Researcher: The target is the Mycoplasma endoribonuclease YbeY: MNKILITNKTKYKFKHKKLFKKIVKYVGEEFQTDSTIEVSLIIVDNLMIKELNKKYREKDYATDVLSFPQGAIELRKQIGYYLMGDIYISWEKIIEQTKMFGHSEKREWSYIFTHGMLHLFGLDHIIKEEEDYMNSIAYKIMEKIKVGRQ

The starting design is a 68-residue minibinder: MTEERKAELREQAKEFFDEFLEENPNGTYKEFVEFARKALASFDGNTPEHIFVSDVMPEFFREWKAAQ

Predicted starting complex, target first:
């Protein structure tokens, strides 16, 4: 059974754990993983994620999501358990983006977490081909969890 | 990390990318991602070496695509 461990370092009340378990399941199916997937979600604010972005990526701005994959493949093979890594999401960025784009919080959380998961699988969106592939998967996941753009 | 170590890791990343092209002559981004994930599995996550190689290998993919 796939696992999501949620650490909330803020006053924000996070409500989407069951939905996020579905996202983990569907992303794992998309990449045909045989092992149980574990991921850690850490909910932070803009100040915290800016500090992380500066410390680990040398970028001095608040982003919406940061993903840090785990690399210890030998342990994962021994126990049949795939420890994917850590995803940090700023709740303040989510709220800002819901207002900017007119999306529900549920939609915005789901979309950003899906992108965080895809980053853990090594996807990026620097060039058009990368962006097209990543978006094609993200939209497929959003359809499977039945969360539209509204 | 020293410039000498960075040069070694960049050469290693190039060797991975050359292997990717041998296995996938029409290499799509999907195929590259799958290959890169396996190649990087031997590095510990969140180490300077893992981060550097994971950042550099896609640069070779992008350069190759630009030259097509």
């Amino acid at each position: 059974m796939n696992k999501i461990l949620i650490t909330n370092k803020t006053k924000y009340k996070f409500k989407h754990k069951k939905l996020f378990k579905k996202i983990v399941k569907y992303v794992g199916e998309e990449f045909q993983t045989d092992s149980t997937i574990e991921v850690s979600l850490i909910i932070v604010d803009n100040l915290m994620i800016k500090e992380l972005n500066k410390k680990y990526r040398e970028k001095d701005y608040a982003t919406d999501v940061l993903s840090f994959p785990q690399g210890a493949i030998e342990l994962r093979k021994q126990i049949g358990y795939y420890l994917m890594g850590d995803i940090y999401i700023s709740w303040e960025k989510i709220i800002e983006q819901t207002k900017m784009f007119g999306h529900s919080e549920k939609r915005e959380w789901s979309y950003i977490f899906t992108h965080g998961m895809l980053h853990l699988f090594g996807l990026d969106h620097i060039i058009k081909e990368e962006e097209d592939y990543m978006n094609s998967i993200a939209y497929k996941i959003m359809e499977k969890i039945k969360v539209g753009r509204q | 990390m020293t410039e000498e170590r960075k040069a070694e890791l960049r050469e290693q990343a190039k060797e991975f990318f050359d292997e990717f092209l041998e296995e996938n002559p029409n290499g799509t981004y999907k195929e590259f991602v799958e290959f890169a994930r396996k190649a990087l599995a031997s590095f510990d996550g969140n180490t300077p070496e893992h981060i550097f190689v994971s950042d550099v290998m896609p640069e070779f993919f992008r350069e190759w695509k630009a030259a097509q």

Where do they meet?

Modeller: All structures and outcomes here come from prediction, not from laboratory measurement. The site spans the target's Phe121 to Tyr133, a strand at Phe68 to Gln70, and nearby helices and loops. On the binder's second helix, Tyr29 and Val33 lie against the target's Leu123, Lys30 against Tyr133 and Arg37 against Phe121. On its third, Arg62 and Lys65 form salt bridges with the target's Glu130 and Glu129.

Researcher: What do T28D and H50L do to the binder?

Modeller: Together they are predicted to stabilize the complex, making this mutant the current lead. In the third helix, His50 only grazes the target's Pro69, whereas Leu50 packs against Pro69 and Gln70, plausibly because leucine suits proline's nonpolar ring. Loop position 28 stays at the fringe of the target's Glu129. Neither change is isolated.

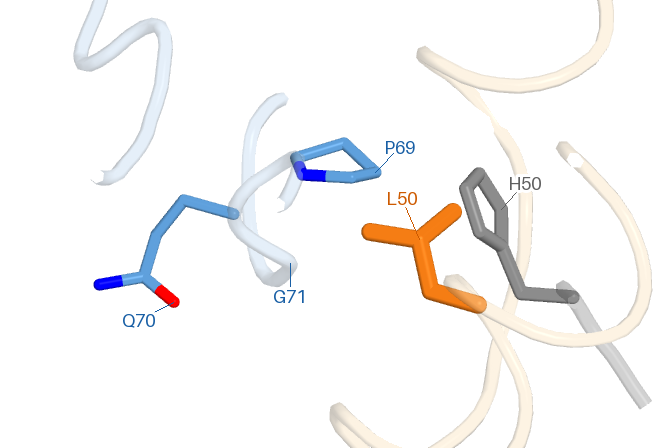
H50L beside the target's Pro69, Gln70 and Gly71, with the old side chain gray, the new one orange and target residues blue. These views use one predicted model apiece and draw its polar contacts as dashes; the text follows the consensus of the predictions, so the two can differ.

Researcher: And L40N with A41V, in the second helix?

Modeller: The pair is computed to be strongly unfavorable, with no reliable binding arrangement. Leu40 has no consistent target contact, and Ala41 just brushes the target's Ile73 and Lys77. Asparagine and valine both form helices less readily, which may matter.

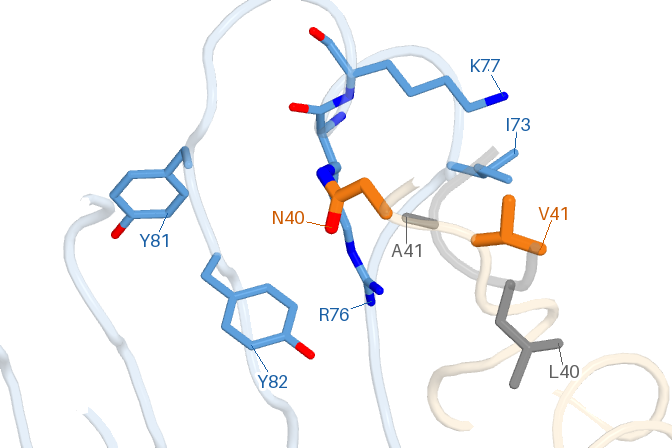
L40N and A41V near the target's Ile73, Arg76, Lys77, Tyr81 and Tyr82.

Researcher: What about K6E and D28S?

Modeller: They are predicted to destabilize the complex. Lys6, in the first helix, lightly touches the target's Glu58; Glu6 does not, perhaps because like charges repel. Ser28 remains as marginal as Asp28.

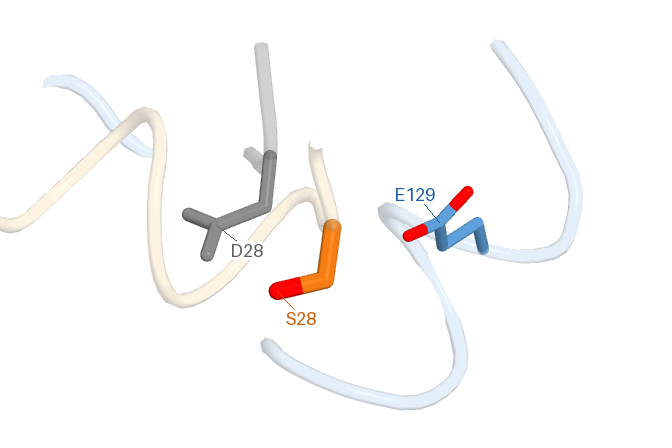
D28S beside the target's Glu129.

Researcher: How do R37K, L40I and L50A fare?

Modeller: The computed effect is very unfavorable, and the binder's placement becomes uncertain. Alanine probably cannot replace Leu50's packing on the target's Pro69 and Gln70, but Arg37's contact with Phe121 is also at stake. Leu40 has no regular partner to lose.

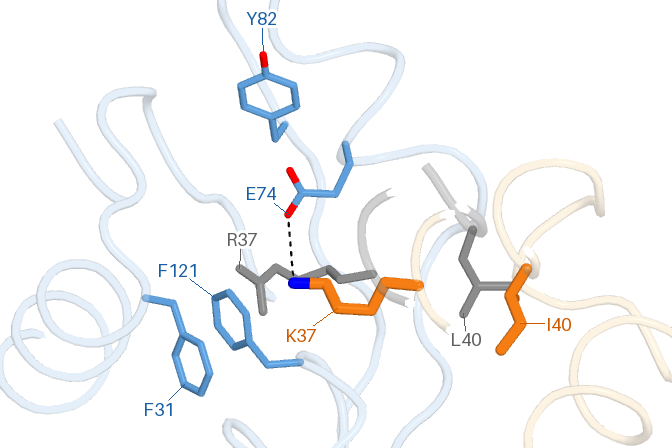
R37K and L40I near the target's Phe31, Glu74, Tyr82 and Phe121.

Researcher: Suppose we make L40K and D55W.

Modeller: That mutant is computed to be unfavorable. Asp55, in the third helix, forms a salt bridge with the target's Arg57, which uncharged tryptophan cannot do. Neither Trp55 nor Lys40 finds a lasting contact. The binder's Asn46 gains packing on Gln70, but its Ile51 leaves Phe68.

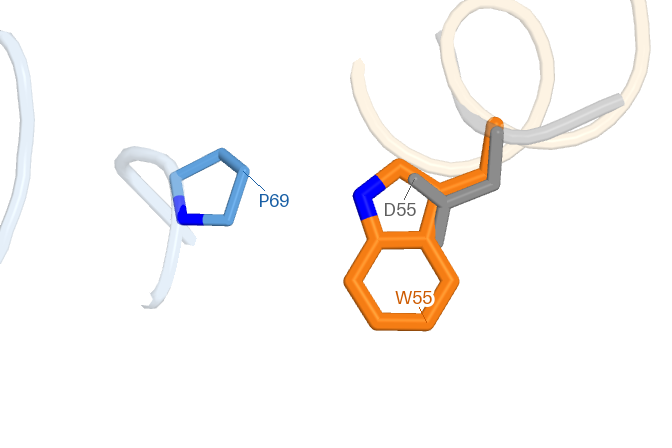
D55W near the target's Pro69, with the old binder laid onto the new pose.

Researcher: What does I51T do alone?

Modeller: It is predicted to destabilize the complex. Ile51 packs against the target's aromatic Tyr56 and Phe68, while the smaller, more polar threonine only skims Arg57 and Phe68. That loss, plus the binder's Lys65 leaving Ile127, seems to outweigh a new backbone hydrogen bond from its Gly45 to Gly71.

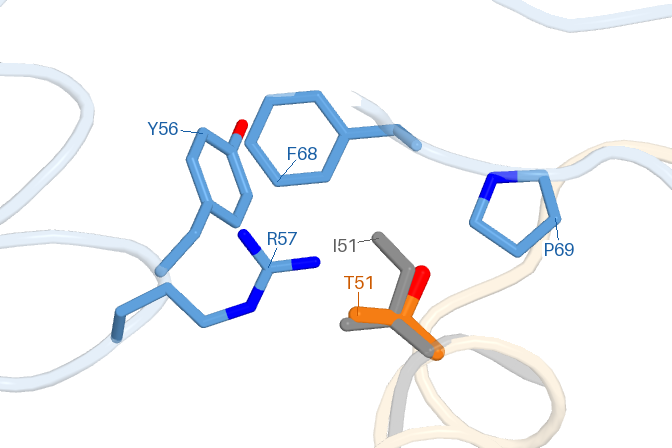
I51T among the target's Tyr56, Arg57, Phe68 and Pro69.

Researcher: And A41V with R62V?

Modeller: A large destabilization is predicted, without a dependable pose. Arg62 bridges to the target's Asp124 and Glu130 while packing on Ile126 and Ile127. Valine has neither its charge nor its reach, though A41V, beside Ile73, may contribute too.

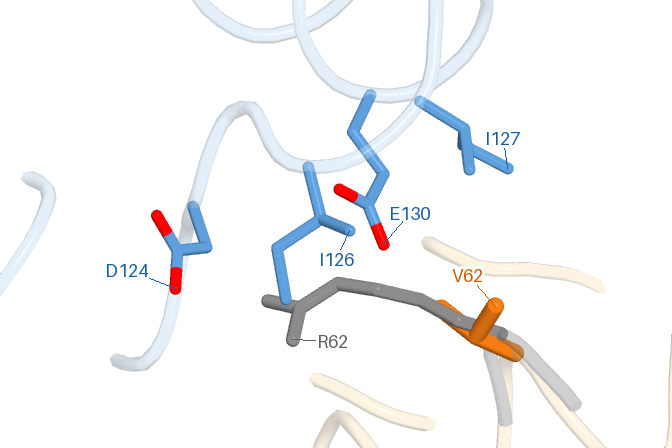
R62V with the target's Asp124, Ile126, Ile127 and Glu130.

Researcher: What if I51T comes with P58H and F61W?

Modeller: The combination is computed to be favorable and becomes the current lead. Phe61 hardly meets the target, but Trp61 packs on Glu129 and hydrogen-bonds to Glu130, as its ring NH allows. His58 makes glancing contact with Gly122, Asp124 and Glu130 where proline had no steady partner, and may also regularize the third helix. The binder's Thr47 gains contacts with Phe68 and Pro69, while its Asp55 stops packing on Arg57. Thr51 still makes little contact and is unfavorable alone, so the gain probably comes from one or both of the others.

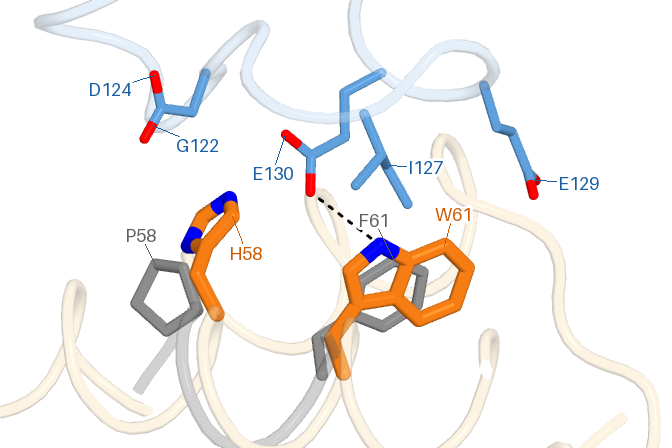
P58H and F61W facing the target's Gly122, Asp124, Ile127, Glu129 and Glu130.

Researcher: How about A41K, G45E and R62W?

Modeller: These are predicted to destabilize the complex severely, leaving no trustworthy arrangement. Tryptophan is large but cannot make Arg62's salt bridges. Ala41 and the loop's Gly45, which graze the target's Ile73 and Gly71, also become long and charged, so the cause is unresolved.

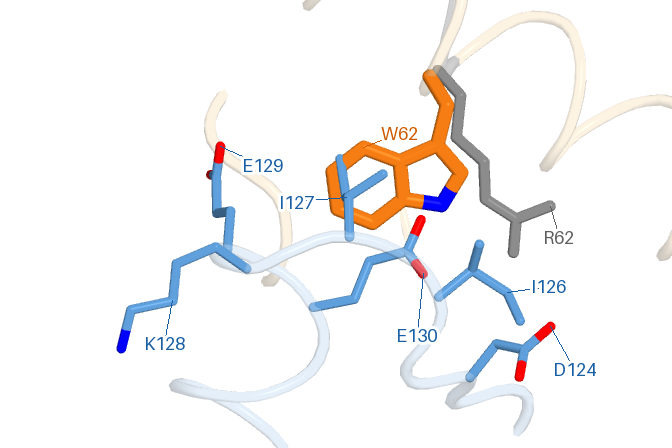
R62W near the target's Asp124 and Ile126 to Glu130, with the mutant laid onto the earlier design's pose.

Researcher: What happens with R37N?

Modeller: It is predicted to stabilize the complex and joins the current lead. Arg37 rests against the target's Phe121, whereas Asn37 hydrogen-bonds to that residue's backbone. A short amide appears to fit this spot better, even though the binder's Thr47 loses its packing on Phe68.

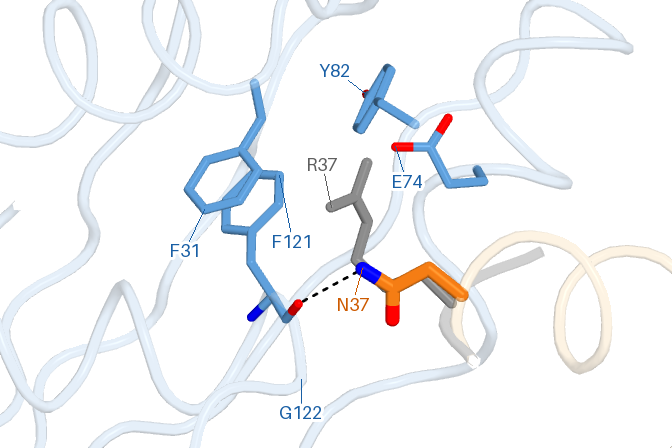
R37N near the target's Phe31, Glu74, Tyr82, Phe121 and Gly122.

Researcher: And R62S?

Modeller: This single change is computed to be highly unfavorable, and no credible pose remains. Serine is too short to pack on the target's Ile126 and Ile127 and has no charge for Asp124 and Glu130. Losing arginine could therefore also explain the valine and tryptophan mutants.

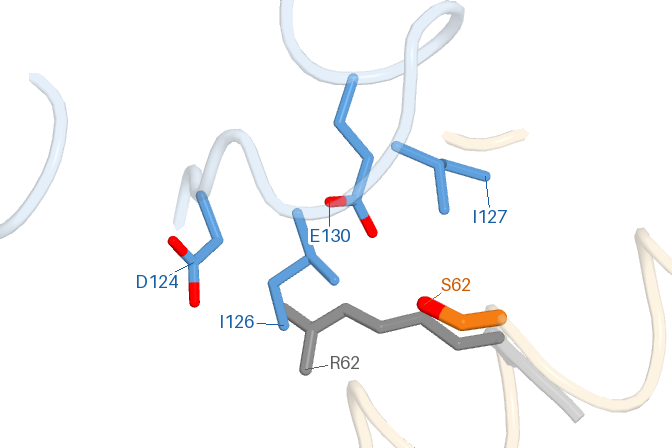
R62S with the target's Asp124, Ile126, Ile127 and Glu130.

Researcher: What do K30L and N37I give?

Modeller: They give a sharp predicted destabilization and an uncertain placement. Isoleucine's side chain cannot hydrogen-bond to the target's Phe121 backbone as Asn37 does, and leucine may not reproduce Lys30's packing on Tyr133. Either could be responsible.

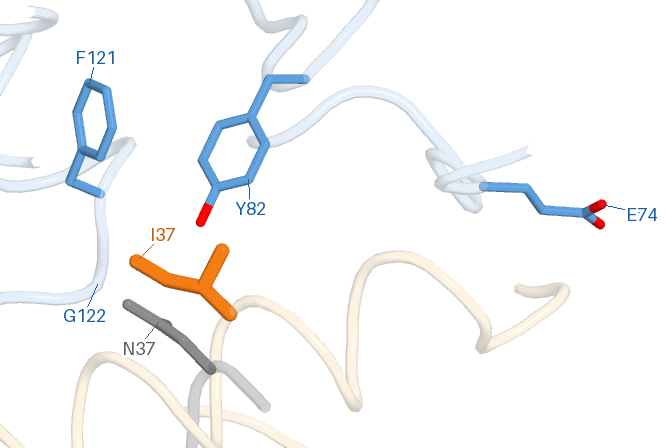
N37I near the target's Glu74, Tyr82, Phe121 and Gly122.

Researcher: Consider V33Q, N37V and W61K.

Modeller: The set is computed to be very unfavorable, with no well-defined complex. A polar glutamine replaces Val33 against the target's hydrophobic Leu123, valine lacks Asn37's amide, and lysine removes Trp61's ring from Ile127, Glu129 and Glu130. Their effects cannot be separated.

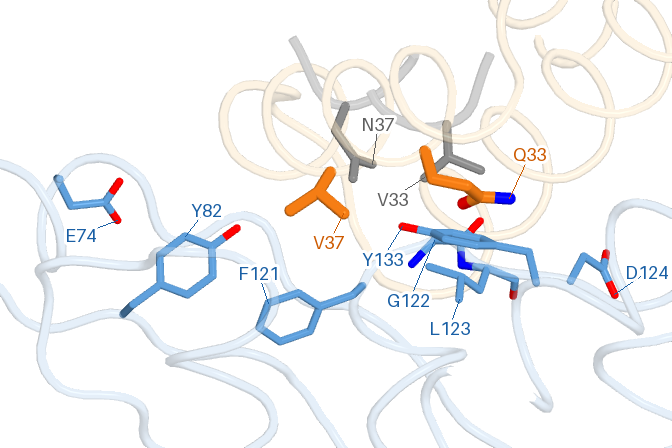
V33Q and N37V near the target's Tyr82, Phe121 to Asp124, and Tyr133.

Researcher: What about R62L with K65Q?

Modeller: They are predicted to destabilize the complex greatly, and the pose is unreliable. Both positive charges disappear, so salt bridges to the target's Asp124, Glu130 and Glu129 are impossible. Leucine could suit Ile126 and Ile127, but that apparently cannot compensate.

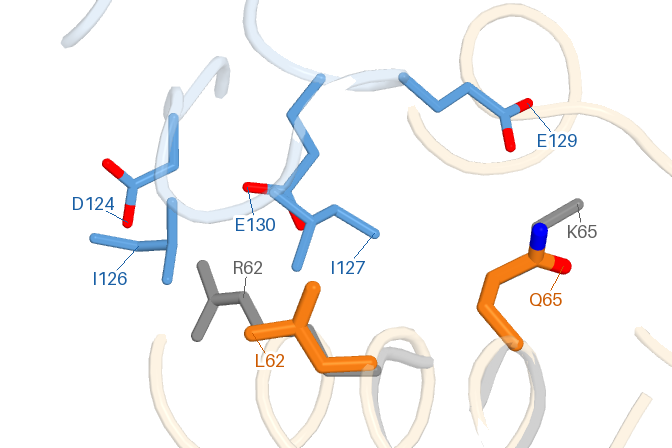
R62L and K65Q near the target's Asp124, Ile126, Ile127, Glu129 and Glu130, with the mutant laid onto the earlier design's pose.

Researcher: And P48H with V56A, both in the third helix?

Modeller: The computed result is favorable, so both enter the current lead. Pro48 has no stable contact, whereas His48 lays its ring against the target's Tyr56, and the binder's Thr47 regains Phe68. Neither Val56 nor Ala56 engages the target, although alanine may support the helix. Credit cannot be assigned to either change alone.

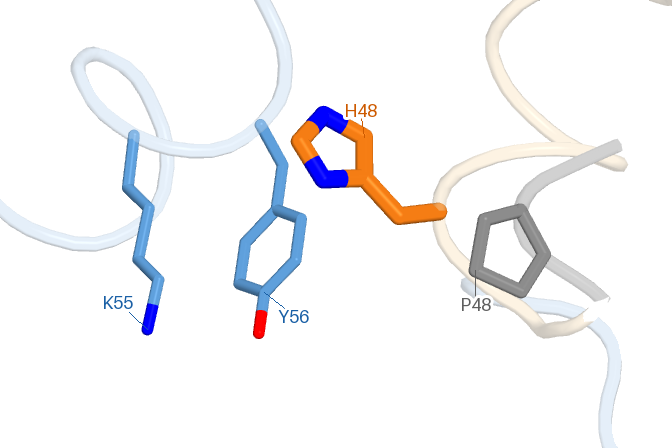
P48H beside the target's Lys55 and Tyr56.

Researcher: How do L50E, H58R and W61Y compare?

Modeller: A major destabilization is predicted, with no convincing pose. Glutamate puts a charge where Leu50 packs on the target's Pro69 and Arg76. Tyrosine may miss Trp61's hydrogen bond to Glu130, and arginine may be too long for His58's place near Gly122 and Asp124.

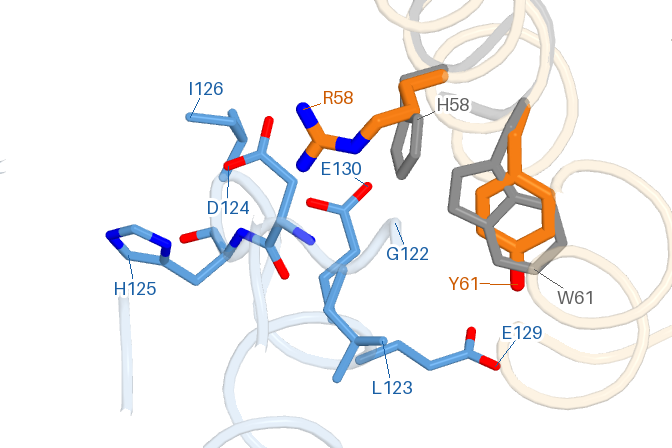
H58R and W61Y near the target's Gly122 to Ile126, Glu129 and Glu130, with the mutant laid onto the earlier design's pose.

Researcher: What do L40F and K65R do?

Modeller: They are computed to be strongly unfavorable. In the current lead, Leu40's backbone hydrogen-bonds to the target's Arg76. Phe40 instead packs on Tyr82, while the binder's Asn37 loses Tyr82 and its Ala41 loses Tyr81, suggesting that the ring crowds its neighbors. Arg65 keeps Lys65's salt bridge to Glu129 but not its packing on Ile127.

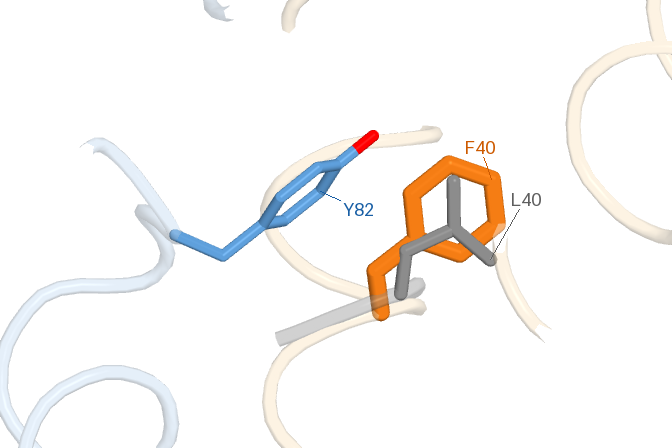
L40F beside the target's Tyr82.

Researcher: And K38D with L50S?

Modeller: This mutant is predicted to destabilize the complex heavily, and the binder shifts. Small, polar Ser50 loses Leu50's hold on the target's Pro69 and Arg76, and the binder's Asn37, Ala41 and Phe43 lose contacts with Tyr82, Tyr81 and Arg76 respectively. Position 38 has no steady contact either way, making L50S the likelier cause, though the charge reversal could matter.

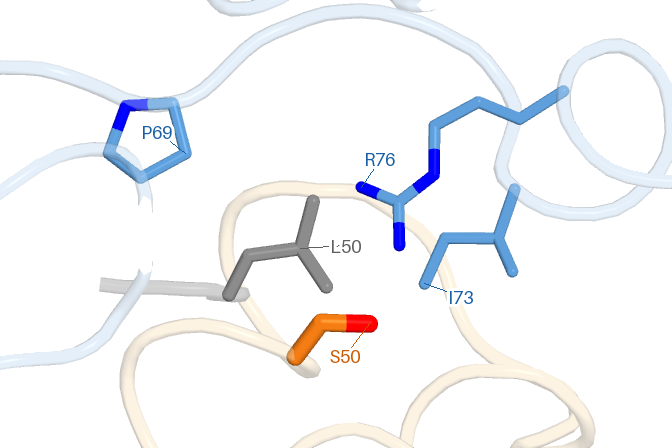
L50S near the target's Pro69, Ile73 and Arg76.

Researcher: Which design is best overall?

Modeller: The one carrying T28D, N37 from R37N, P48H, H50L, I51T, V56A, P58H and F61W. Its complex is predicted to be far more stable than the starting one, with a confidently modelled interface. Its sequence is: MTEERKAELREQAKEFFDEFLEENPNGDYKEFVEFANKALASFDGNTHELTFVSDAMHEFWREWKAAQ

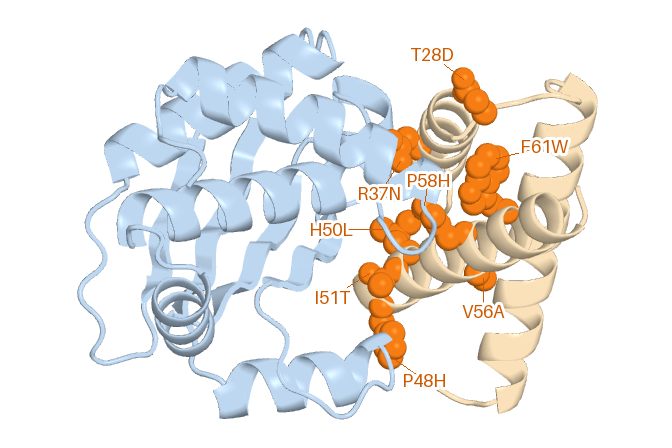
The whole final complex, with the target pale blue, the binder pale orange and side chains that differ from the start as orange spheres.

Researcher: So what does this target want from a binder?

Modeller: The predictions favor Arg62, whose charge meets the target's Asp124 and Glu130 while its long side chain packs on Ile126 and Ile127. They also favor a short amide at binder position 37 for the Phe121 backbone. Single changes support both.

Evidence from combined changes points to leucine at 50 against the target's Pro69, tryptophan at 61 by Glu129 and Glu130, lysine at 65 and aspartate at 55 for salt bridges to Glu129 and Arg57, and histidine at 48 against Tyr56. The binder's Tyr29, never varied, covers Leu123 and Tyr133 alongside Val33 and Lys30. At 51, isoleucine is preferred in the only direct comparison, despite the final threonine.

Above all, the predictions argue against removing Arg62. More tentatively, they disfavor branched hydrophobic residues at 37, small or charged ones at 50, valine or lysine at 41, and an aromatic ring at 40.